Researcher: The target is acylphosphatase from Xanthomonas euvesicatoria pv. vesicatoria: MQAARFVVSGVVQGVWYRASTRQRAVALGLVGHARNQADGSVEVVAAGSAAALDALEAWLWQGPPAATVAAVTRTACAVPPTEDFVTG

The starting antibody Fv, numbered sequentially along each chain, is: VH: EVQLVQSGAEVKKPGESLKISCKGSGYTFTYDLAGWVRQMPGKGLEWMGMIDPSDGETYYSEKFKVQVTISADKSISTAYLQWSSLKASDTAMYYCARLLSSGRKEIIYWGQGTLVTVSS VL: DIVMTQTPLSLSVTPGQPASISCRSSQSLLVGDSNNELHWYLQKPGQSPQLLIYEASNRASGVPDRFSGSGSGTDFTLKISRVEAEDVGVYYCMQTFEAPYTFGQGTKVEIK

Structure prediction before any mutation:
């Protein structure tokens, strides 16, 4: 099990980004969270297989139709102590 | 037991406002998404939009984006669908739905429906 | 938006005989290597829709084993091995791969 932290910038708040990320992450078997940051970005922390994390990263660049993604920055992180994926 | 109980049937005239409700029980309302589905008489199901009750963020399908307002009051576990000015073409059955957003299985629960009739 | 196309739109079945409903999506609904975001619902006359099959092939709790789902990617099938009178209604496929979620047009199943 690996974990990664993604910081997503662009027009990504108020466009269903967190809820869409949660839905995709759950479908990929990932646990973690998606949270809005004060600077307008979305923080995504996910844990699971390397293939699932790569698939999530690819999707994060796309986002839901209303989003405009400017950047996705990936860093390794500790596996979060959760068994589900949450927003907020 | 999970239940979604919708407000009663409405008979309205064109131009009137309307707010219909959906009260959830038997689950933590803010953990899941609440959605609305339209079914025009004799027609199929159309997804209208949804809300995350934890923070009030909404998403609308493009067809309904300026036609209705979706809101929620998490203190009473209730989602709403609202029109500022009804049209005869808004005559339909409206269902609320619970979308599970956690766990391995996605289970959607439906309310009993609210029939809205708009006629002069 | 992802377009969901059902065939046939209407089906008249002798009791005890099988029925098969096709659903095709305008793009793949597969997430990862095995998870399809495609679900099947039955709306019986005068009732709200009820979940039958989730993620293409999994029966919802309480759904009889005569209902089965199959398919992946863009092509999905709901089968009823032996149609009973209580199975009449309209069957819908629905995708949750990408918002806005969309339904097929529905397939009306009747007993002849």
């Amino acid at each position: 099990m690996q974990a990664a932290r993604f910081v997503v910038s662009g027009v990504v708040q108020g466009v269903w980004y967190r809820a869409s990320t949660r839905q995709r992450a759950v479908a990929l078997g990932l646990v973690g969270h998606a949270r809005n940051q004060a600077d307008g970005s979305v923080e995504v922390v996910a844990a699971g297989s390397a293939a699932a994390l790569d698939a999530l990263e690819a999707w994060l660049w796309q986002g839901p139709p209303a989003a405009t993604v400017a950047a996705v920055t990936r860093t390794a992180c500790a596996v979060p102590p959760t068994e589900d994926f949450v927003t907020g | 037991e999970v239940q979604l109980v919708q407000s009663g049937a409405e008979v309205k005239k064109p131009g009137e406002s309307l707010k219909i409700s959906c009260k959830g029980s038997g689950y933590t309302f803010t953990y899941d998404l609440a959605g609305w589905v339209r079914q025009m008489p004799g027609k199929g199901l159309e997804w209208m939009g949804m809300i995350d009750p934890s923070d009030g963020e909404t998403y609308y399908s493009e067809k309904f984006k300026v036609q209705v307002t979706i809101s929620a009051d998490k203190s009473i576990s209730t989602a709403y669908l609202q029109w500022s000015s009804l049209k005869a073409s808004d005559t339909a059955m409206y269902y609320c739905a619970r979308l599970l957003s956690s766990g391995r299985k996605e289970i959607i629960y439906w309310g009993q429906g609210t029939l809205v009739t708009v006629s002069s | 938006d992802i377009v969901m196309t059902q065939t046939p739109l209407s089906l008249s079945v002798t009791p005890g005989q099988p029925a098969s409903i096709s659903c095709r999506s305008s793009q793949s609904l597969l997430v990862g290597d095995s998870n399809n975001e495609l679900h099947w619902y039955l709306q019986k006359p005068g009732q709200s829709p009820q979940l039958l099959i989730y993620e293409a092939s999994n029966r919802a709790s309480g759904v009889p084993d005569r209902f089965s789902g199959s398919g992946s990617g863009t092509d999905f099938t709901l089968k009823i091995s032996r149609v009973e009178a209580e199975d009449v209604g309209v069957y819908y496929c629905m995708q949750t791969f990408e918002a806005p979620y969309t339904f097929g047009q529905g397939t009306k199943v009747e007993i002849k």

Modeller: All structures and binding effects discussed here are predicted by computation, and none is measured.

Researcher: The first mutant combines heavy I107F with light E37F, F97M and E98T. Light Phe97 packs against target Arg24 and hydrogen-bonds to it through its backbone, while the others make little contact. What happens?

Modeller: Predicted affinity falls. No reliable pose emerges, so no single substitution can be blamed. The starting design remains the reference, our best so far.

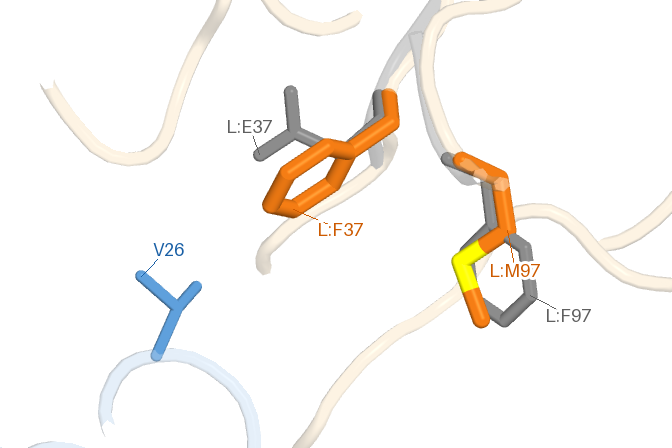
Light F97M and E37F near target Val26, with the old binder overlaid on the new pose, old side chains gray, new ones orange and target residues blue. The close-ups each come from a single predicted structure, whose polar contacts are dashed; the text follows the consensus of the predictions, so the two can differ.

Researcher: What about light F97M alone, against target Arg24?

Modeller: It is predicted to be neutral and is not kept. Methionine still packs there without the backbone hydrogen bond, suggesting that an aromatic ring is dispensable.

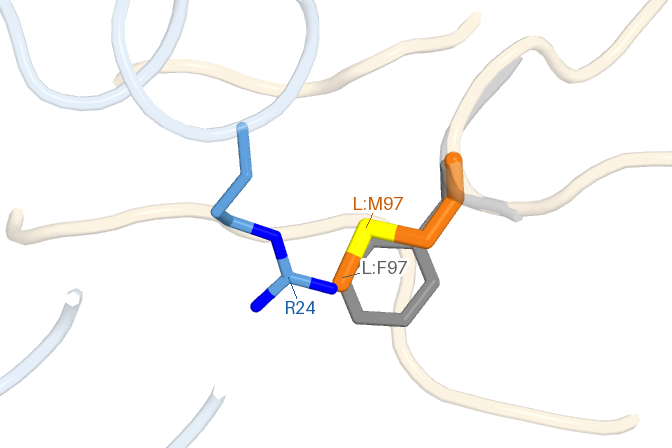
Light F97M beside target Arg24.

Researcher: Light Gly32 grazes target Leu28. How does G32L fare?

Modeller: It is predicted to impair binding, so glycine stays. The pose is uncertain, but the loop may need glycine's flexibility or small size.

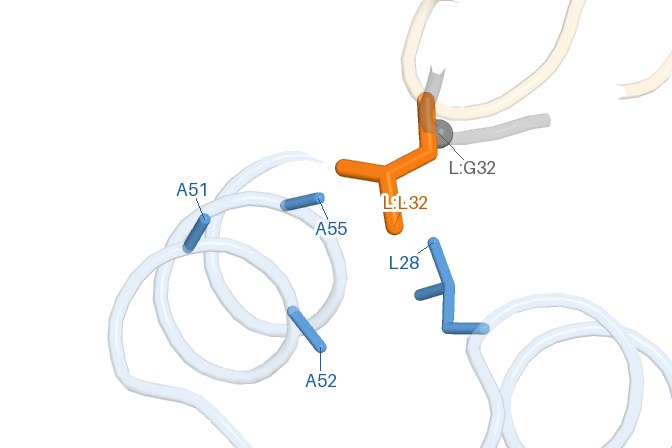
Light G32L with target Leu28, Ala51, Ala52 and Ala55.

Researcher: Next come heavy S102R with light E37L and F97L. Heavy Ser102 brushes target Arg22, light Glu37 brushes target Ala27, and light Phe97 lies against target Arg24.

Modeller: Predicted affinity rises, and this becomes the reference. Heavy Arg102 forms a salt bridge with target Asp84, light Leu37 packs against target Ala27, and light Leu97 only skims target Arg24. Charge pairing and a nonpolar partner for alanine's methyl group may both help, though this mutant cannot separate them.

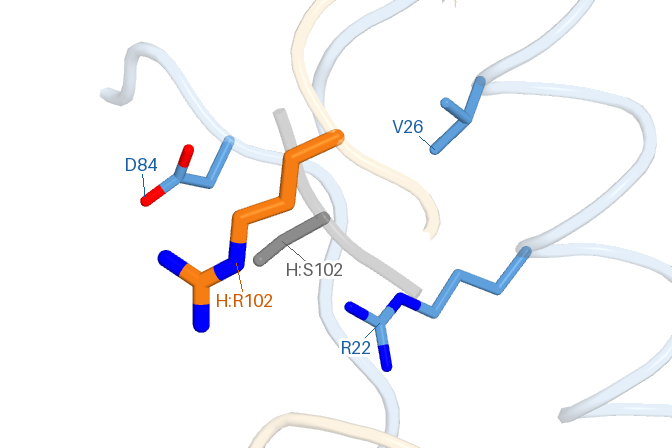
Heavy S102R with target Arg22, Val26 and Asp84.

Researcher: What does heavy R102K do at that bridge to target Asp84?

Modeller: Predicted affinity is about unchanged, and arginine stays. Lysine makes only faint contact with target Val26 and Asp84, so a nearby positive charge may matter more than a well-formed bridge.

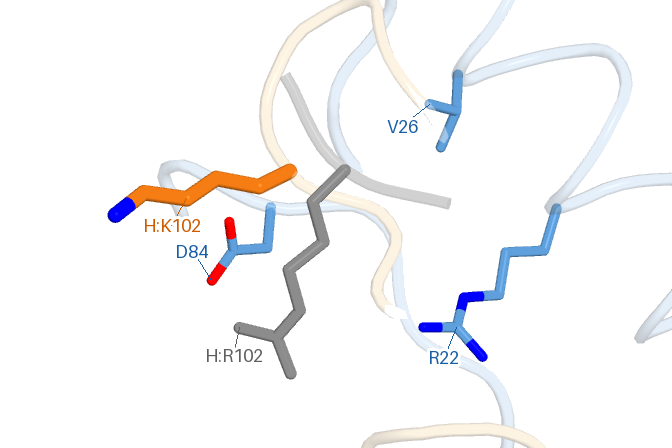
Heavy R102K with target Arg22, Val26 and Asp84.

Researcher: Heavy Tyr59 rests against target Trp16. And Y59L?

Modeller: It is predicted to be strongly deleterious and is dropped. There is no dependable pose, but a branched leucine probably cannot replace a broad, flat ring against tryptophan.

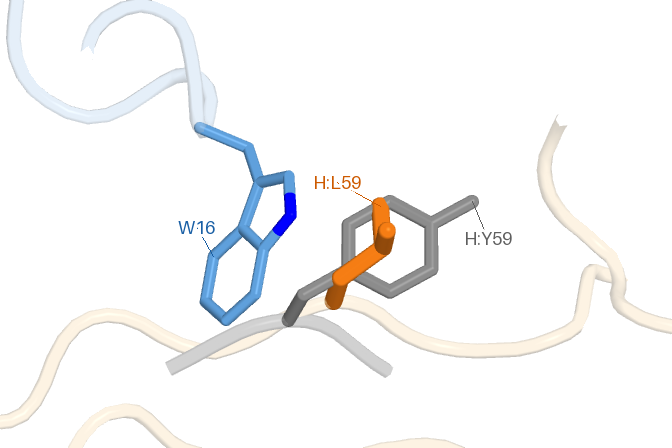
Heavy Y59L beside target Trp16.

Researcher: Now take light V31D, G32E and A99L. Light Val31 packs against target Arg24, Ala27 and Leu28, light Gly32 grazes that leucine, and light Ala99 grazes target Trp16 and Pro65.

Modeller: Predicted affinity falls sharply, and the reference stands. The binder cannot be placed reliably. Putting carboxylates beside a largely nonpolar helical patch could carry a desolvation cost, though none of these substitutions is isolated.

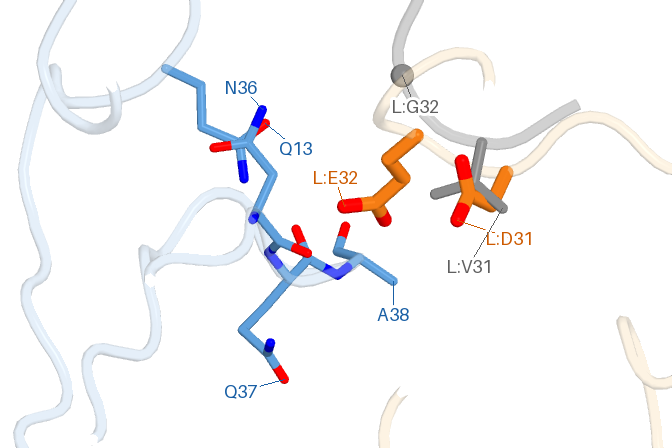
Light V31D and G32E with target Gln13, Asn36, Gln37 and Ala38, the old binder overlaid on the new pose.

Researcher: Heavy Asp55 forms a salt bridge with target Arg18. What follows from D55W?

Modeller: It is predicted to destabilize the complex greatly, so aspartate stays. No trustworthy pose results. Tryptophan removes the arginine's countercharge and adds bulk, and either could be responsible.

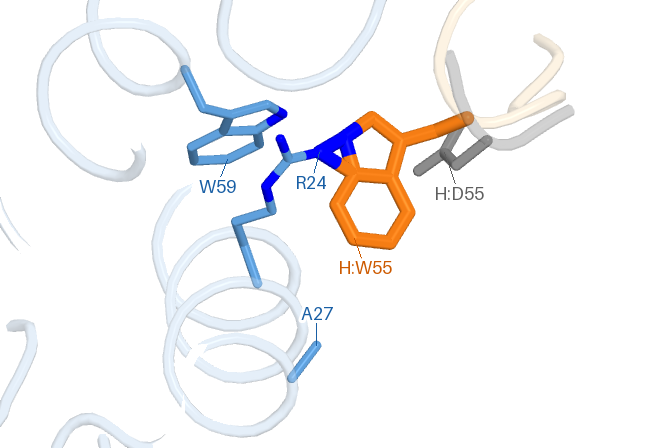
Heavy D55W with target Arg24, Ala27 and Trp59, the old binder overlaid on the new pose.

Researcher: Consider heavy L33F and K105M with light A99L. Heavy Leu33 packs against target Trp16 and Ala19, heavy Lys105 skims target Val26, and light Ala99 skims target Trp16 and Pro65.

Modeller: The set is predicted to impair binding and is discarded. Heavy Phe33 keeps the same partners, heavy Met105 packs against target Gln23, and light Leu99 against target Trp16 and Pro65. However, hydrogen bonds from heavy Tyr31 to target Arg22 and heavy Asp52 to target Thr87 disappear, as does the packing of light Leu37 on target Ala27. The added bulk may displace useful contacts.

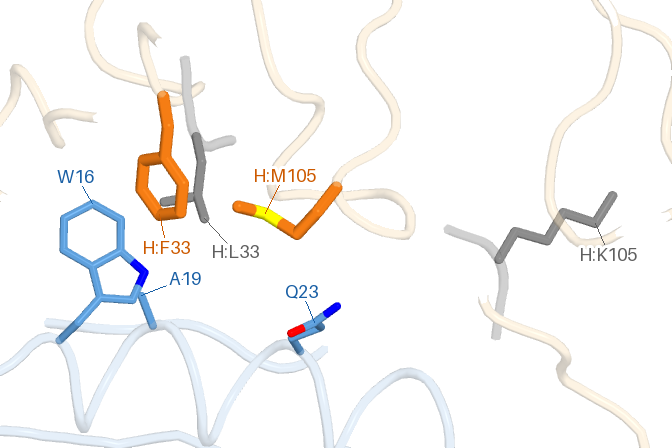
Heavy L33F and K105M with target Trp16, Ala19 and Gln23.

Researcher: Heavy R102S returns the partner of target Asp84 to serine. What is the effect?

Modeller: Predicted affinity falls steeply, so arginine is retained. Although the pose is unresolved, this isolates heavy Arg102 as important in this reference. Since lysine is tolerated, positive charge is the likely requirement.

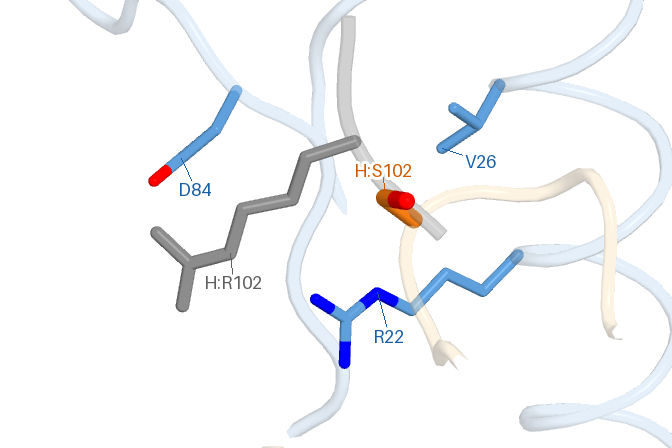
Heavy R102S with target Arg22, Val26 and Asp84.

Researcher: Light Tyr101 packs against target Gln23 and hydrogen-bonds to it. How does Y101L fare?

Modeller: It is predicted to be beneficial and joins the reference. Leucine hardly reaches target Gln23, but heavy Glu106 gains a salt bridge with target Arg22, and heavy Gly103 a backbone hydrogen bond with target Glu83. Heavy Tyr31 loses its bond to target Arg22, and heavy Leu33 its packing on target Trp16. The benefit may be indirect, through a resettling of heavy CDR3.

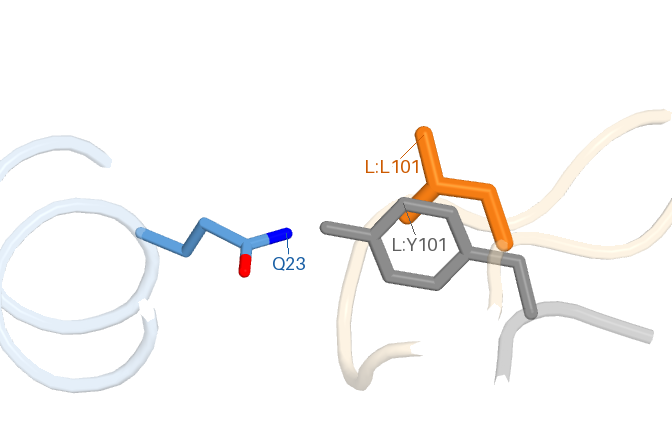
Light Y101L beside target Gln23.

Researcher: Next are heavy D52E, T58I and R102S with light L37W. Heavy Asp52 packs against target Trp16 and hydrogen-bonds to Thr87. Heavy Thr58 grazes target Trp16, heavy Arg102 now just brushes target Glu83 and Asp84, and light Leu37 sits against target Ala27.

Modeller: Together they are predicted to be highly deleterious, and none is kept. No clear pose is available. Losing the arginine is a plausible contributor, given its earlier result, but the others may also hurt.

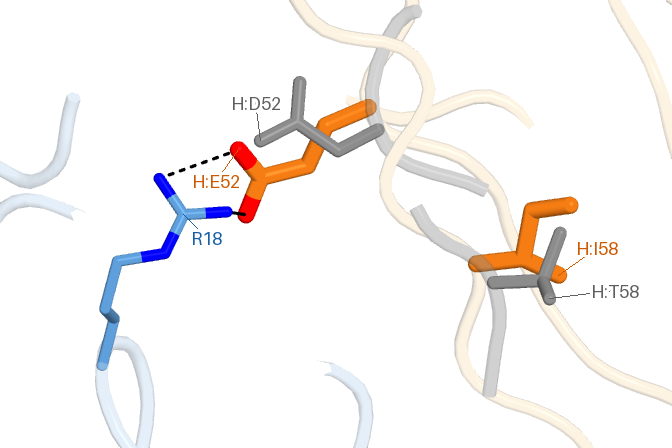
Heavy D52E and T58I with target Arg18, the old binder overlaid on the new pose.

Researcher: What about heavy P53M and E106Q with light E98Q and L101Y? Heavy Glu106 pairs with target Arg22, light Leu101 skims target Gln23, and the other two lack steady contacts.

Modeller: This is predicted to improve binding greatly and becomes the reference. Heavy Gln106 hydrogen-bonds to target Arg22 and Gln23 and packs against Val26. Its amide can both donate and accept hydrogen bonds, which may suit that spot. Light Gln98 packs against target Pro65, and heavy Thr30 gains a hydrogen bond to target Asp84. Heavy Met53 has no lasting contact, and the restored light Tyr101 only brushes target Gln23. Credit belongs to the set as a whole.

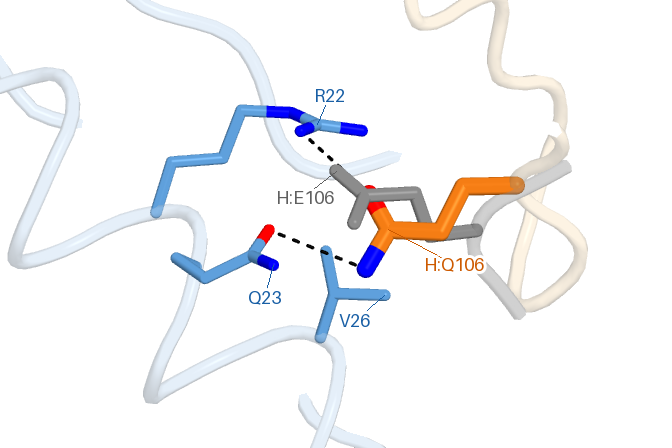
Heavy E106Q with target Arg22, Gln23 and Val26.

Researcher: Now heavy D52Y comes with light N35M and Y101S. Heavy Asp52 contacts target Trp16 and Thr87, light Asn35 hydrogen-bonds to the backbone of target Ala27, and light Tyr101 grazes target Gln23.

Modeller: Predicted affinity falls a long way, leaving the reference unchanged. Heavy Tyr52 packs against target Arg18 and Thr87 and bonds to the Ala19 backbone, while heavy positions 33 and 52 both stop packing on target Trp16. Light Met35 touches target Ala27 without the hydrogen bond, and light Ser101 makes only glancing contacts. Disturbing the tryptophan's surroundings and the original hydrogen bonds probably outweighs the gains.

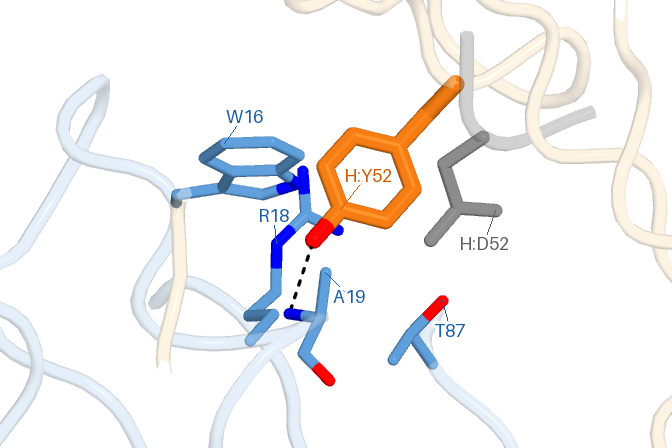
Heavy D52Y with target Trp16, Arg18, Ala19 and Thr87.

Researcher: And light T96I, L97Q and Q98T? Light Thr96 hydrogen-bonds to target Gln23 through backbone and side chain, while light Leu97 and Gln98 pack against target Arg24 and Pro65, respectively.

Modeller: The combination is predicted to be neutral and is not adopted. Light Ile96 keeps the backbone bond, light Gln97 makes faint contact, and light Thr98 has no steady partner. These side chains seem fairly replaceable, although opposing effects could cancel.

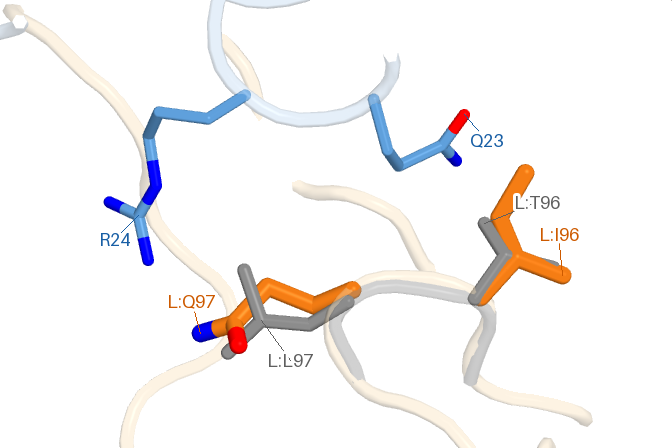
Light T96I and L97Q with target Gln23 and Arg24.

Researcher: Take heavy D52W, R104M and Q106N with light Q98W. Heavy Asp52 meets target Trp16 and Thr87, heavy Arg104 bonds to the target Gly29 backbone, heavy Gln106 engages target Arg22, Gln23 and Val26, and light Gln98 meets target Pro65.

Modeller: They are predicted to destabilize the complex severely and are dropped. The binder adopts a different pose, with heavy Trp52 against target Arg22, Gln23 and Val26, and light Trp98 on a patch including target Tyr17 and Trp59. Heavy Met104 loses steady contact, and heavy Asn106 bonds only to target Gln23. The large rings may not fit the original arrangement.

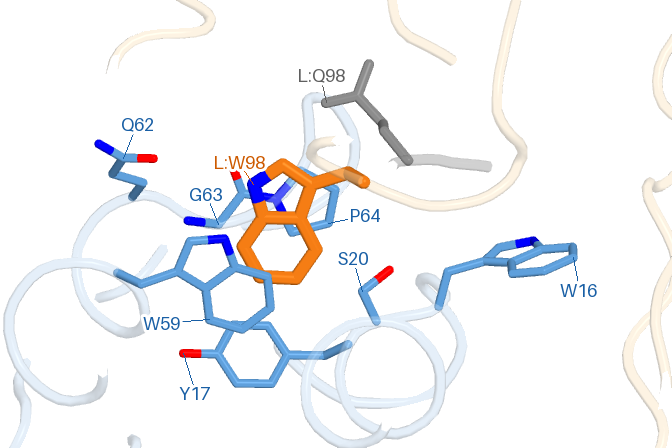
Light Q98W with target Tyr17, Ser20, Trp59, Gly63 and Pro64.

Researcher: What does heavy Q106N do alone, at target Arg22, Gln23 and Val26?

Modeller: Predicted affinity falls slightly, so glutamine stays. Asparagine keeps the hydrogen bonds but loses the packing on target Val26, probably because it is one methylene shorter. Heavy Arg104 also shifts from target Gly29 to Glu83, which complicates that reading.

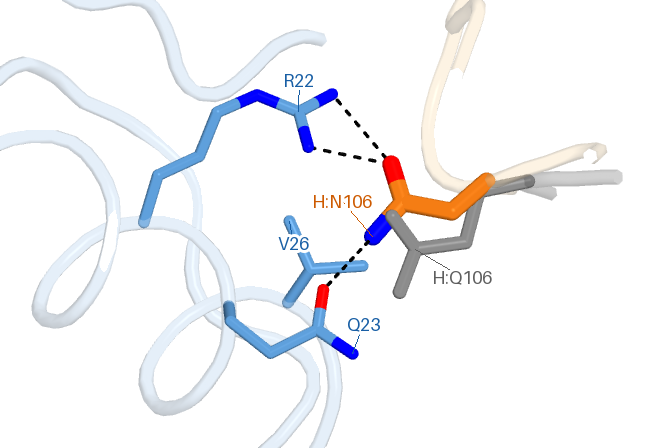
Heavy Q106N with target Arg22, Gln23 and Val26.

Researcher: Which design is best overall?

Modeller: It carries heavy P53M, S102R and E106Q with light E37L, F97L and E98Q. Its predicted affinity is far above that of the start, and its interface is modelled with confidence: VH: EVQLVQSGAEVKKPGESLKISCKGSGYTFTYDLAGWVRQMPGKGLEWMGMIDMSDGETYYSEKFKVQVTISADKSISTAYLQWSSLKASDTAMYYCARLLSRGRKQIIYWGQGTLVTVSS VL: DIVMTQTPLSLSVTPGQPASISCRSSQSLLVGDSNNLLHWYLQKPGQSPQLLIYEASNRASGVPDRFSGSGSGTDFTLKISRVEAEDVGVYYCMQTLQAPYTFGQGTKVEIK

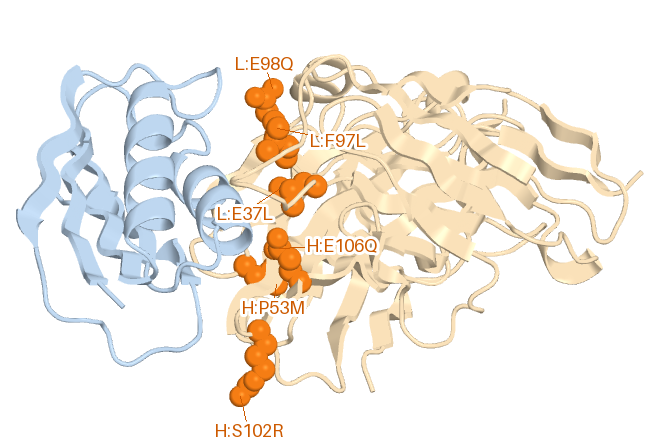
The final complex, with the target pale blue, the binder pale orange and side chains that differ from the start as orange spheres.

Researcher: What does this target want from a binder?

Modeller: The predictions favor surrounding target Trp16 with aromatic heavy Tyr59, nonpolar heavy Leu33 and Met50, and compact heavy Asp52, while acidic heavy Asp55 and Glu57 pair with target Arg18. They favor a positive residue at heavy 102 near target Glu83 and Asp84, although its salt bridge is absent from the final model. At heavy 106, they favor an amide that bonds to target Arg22 and Gln23 and is long enough to reach Val26.

On the light chain, the favored design puts nonpolar Val31 and Leu37 against target Ala27, with light Asn35 bonding to that residue's backbone. Light positions 96 to 98 appear more permissive. The predictions argue against leucine at heavy 59 or light 32, tryptophan at heavy 55 and serine at heavy 102. Less directly, since the evidence comes from combined substitutions, they also discourage enlarging heavy 52 or placing acids at light 31 and 32.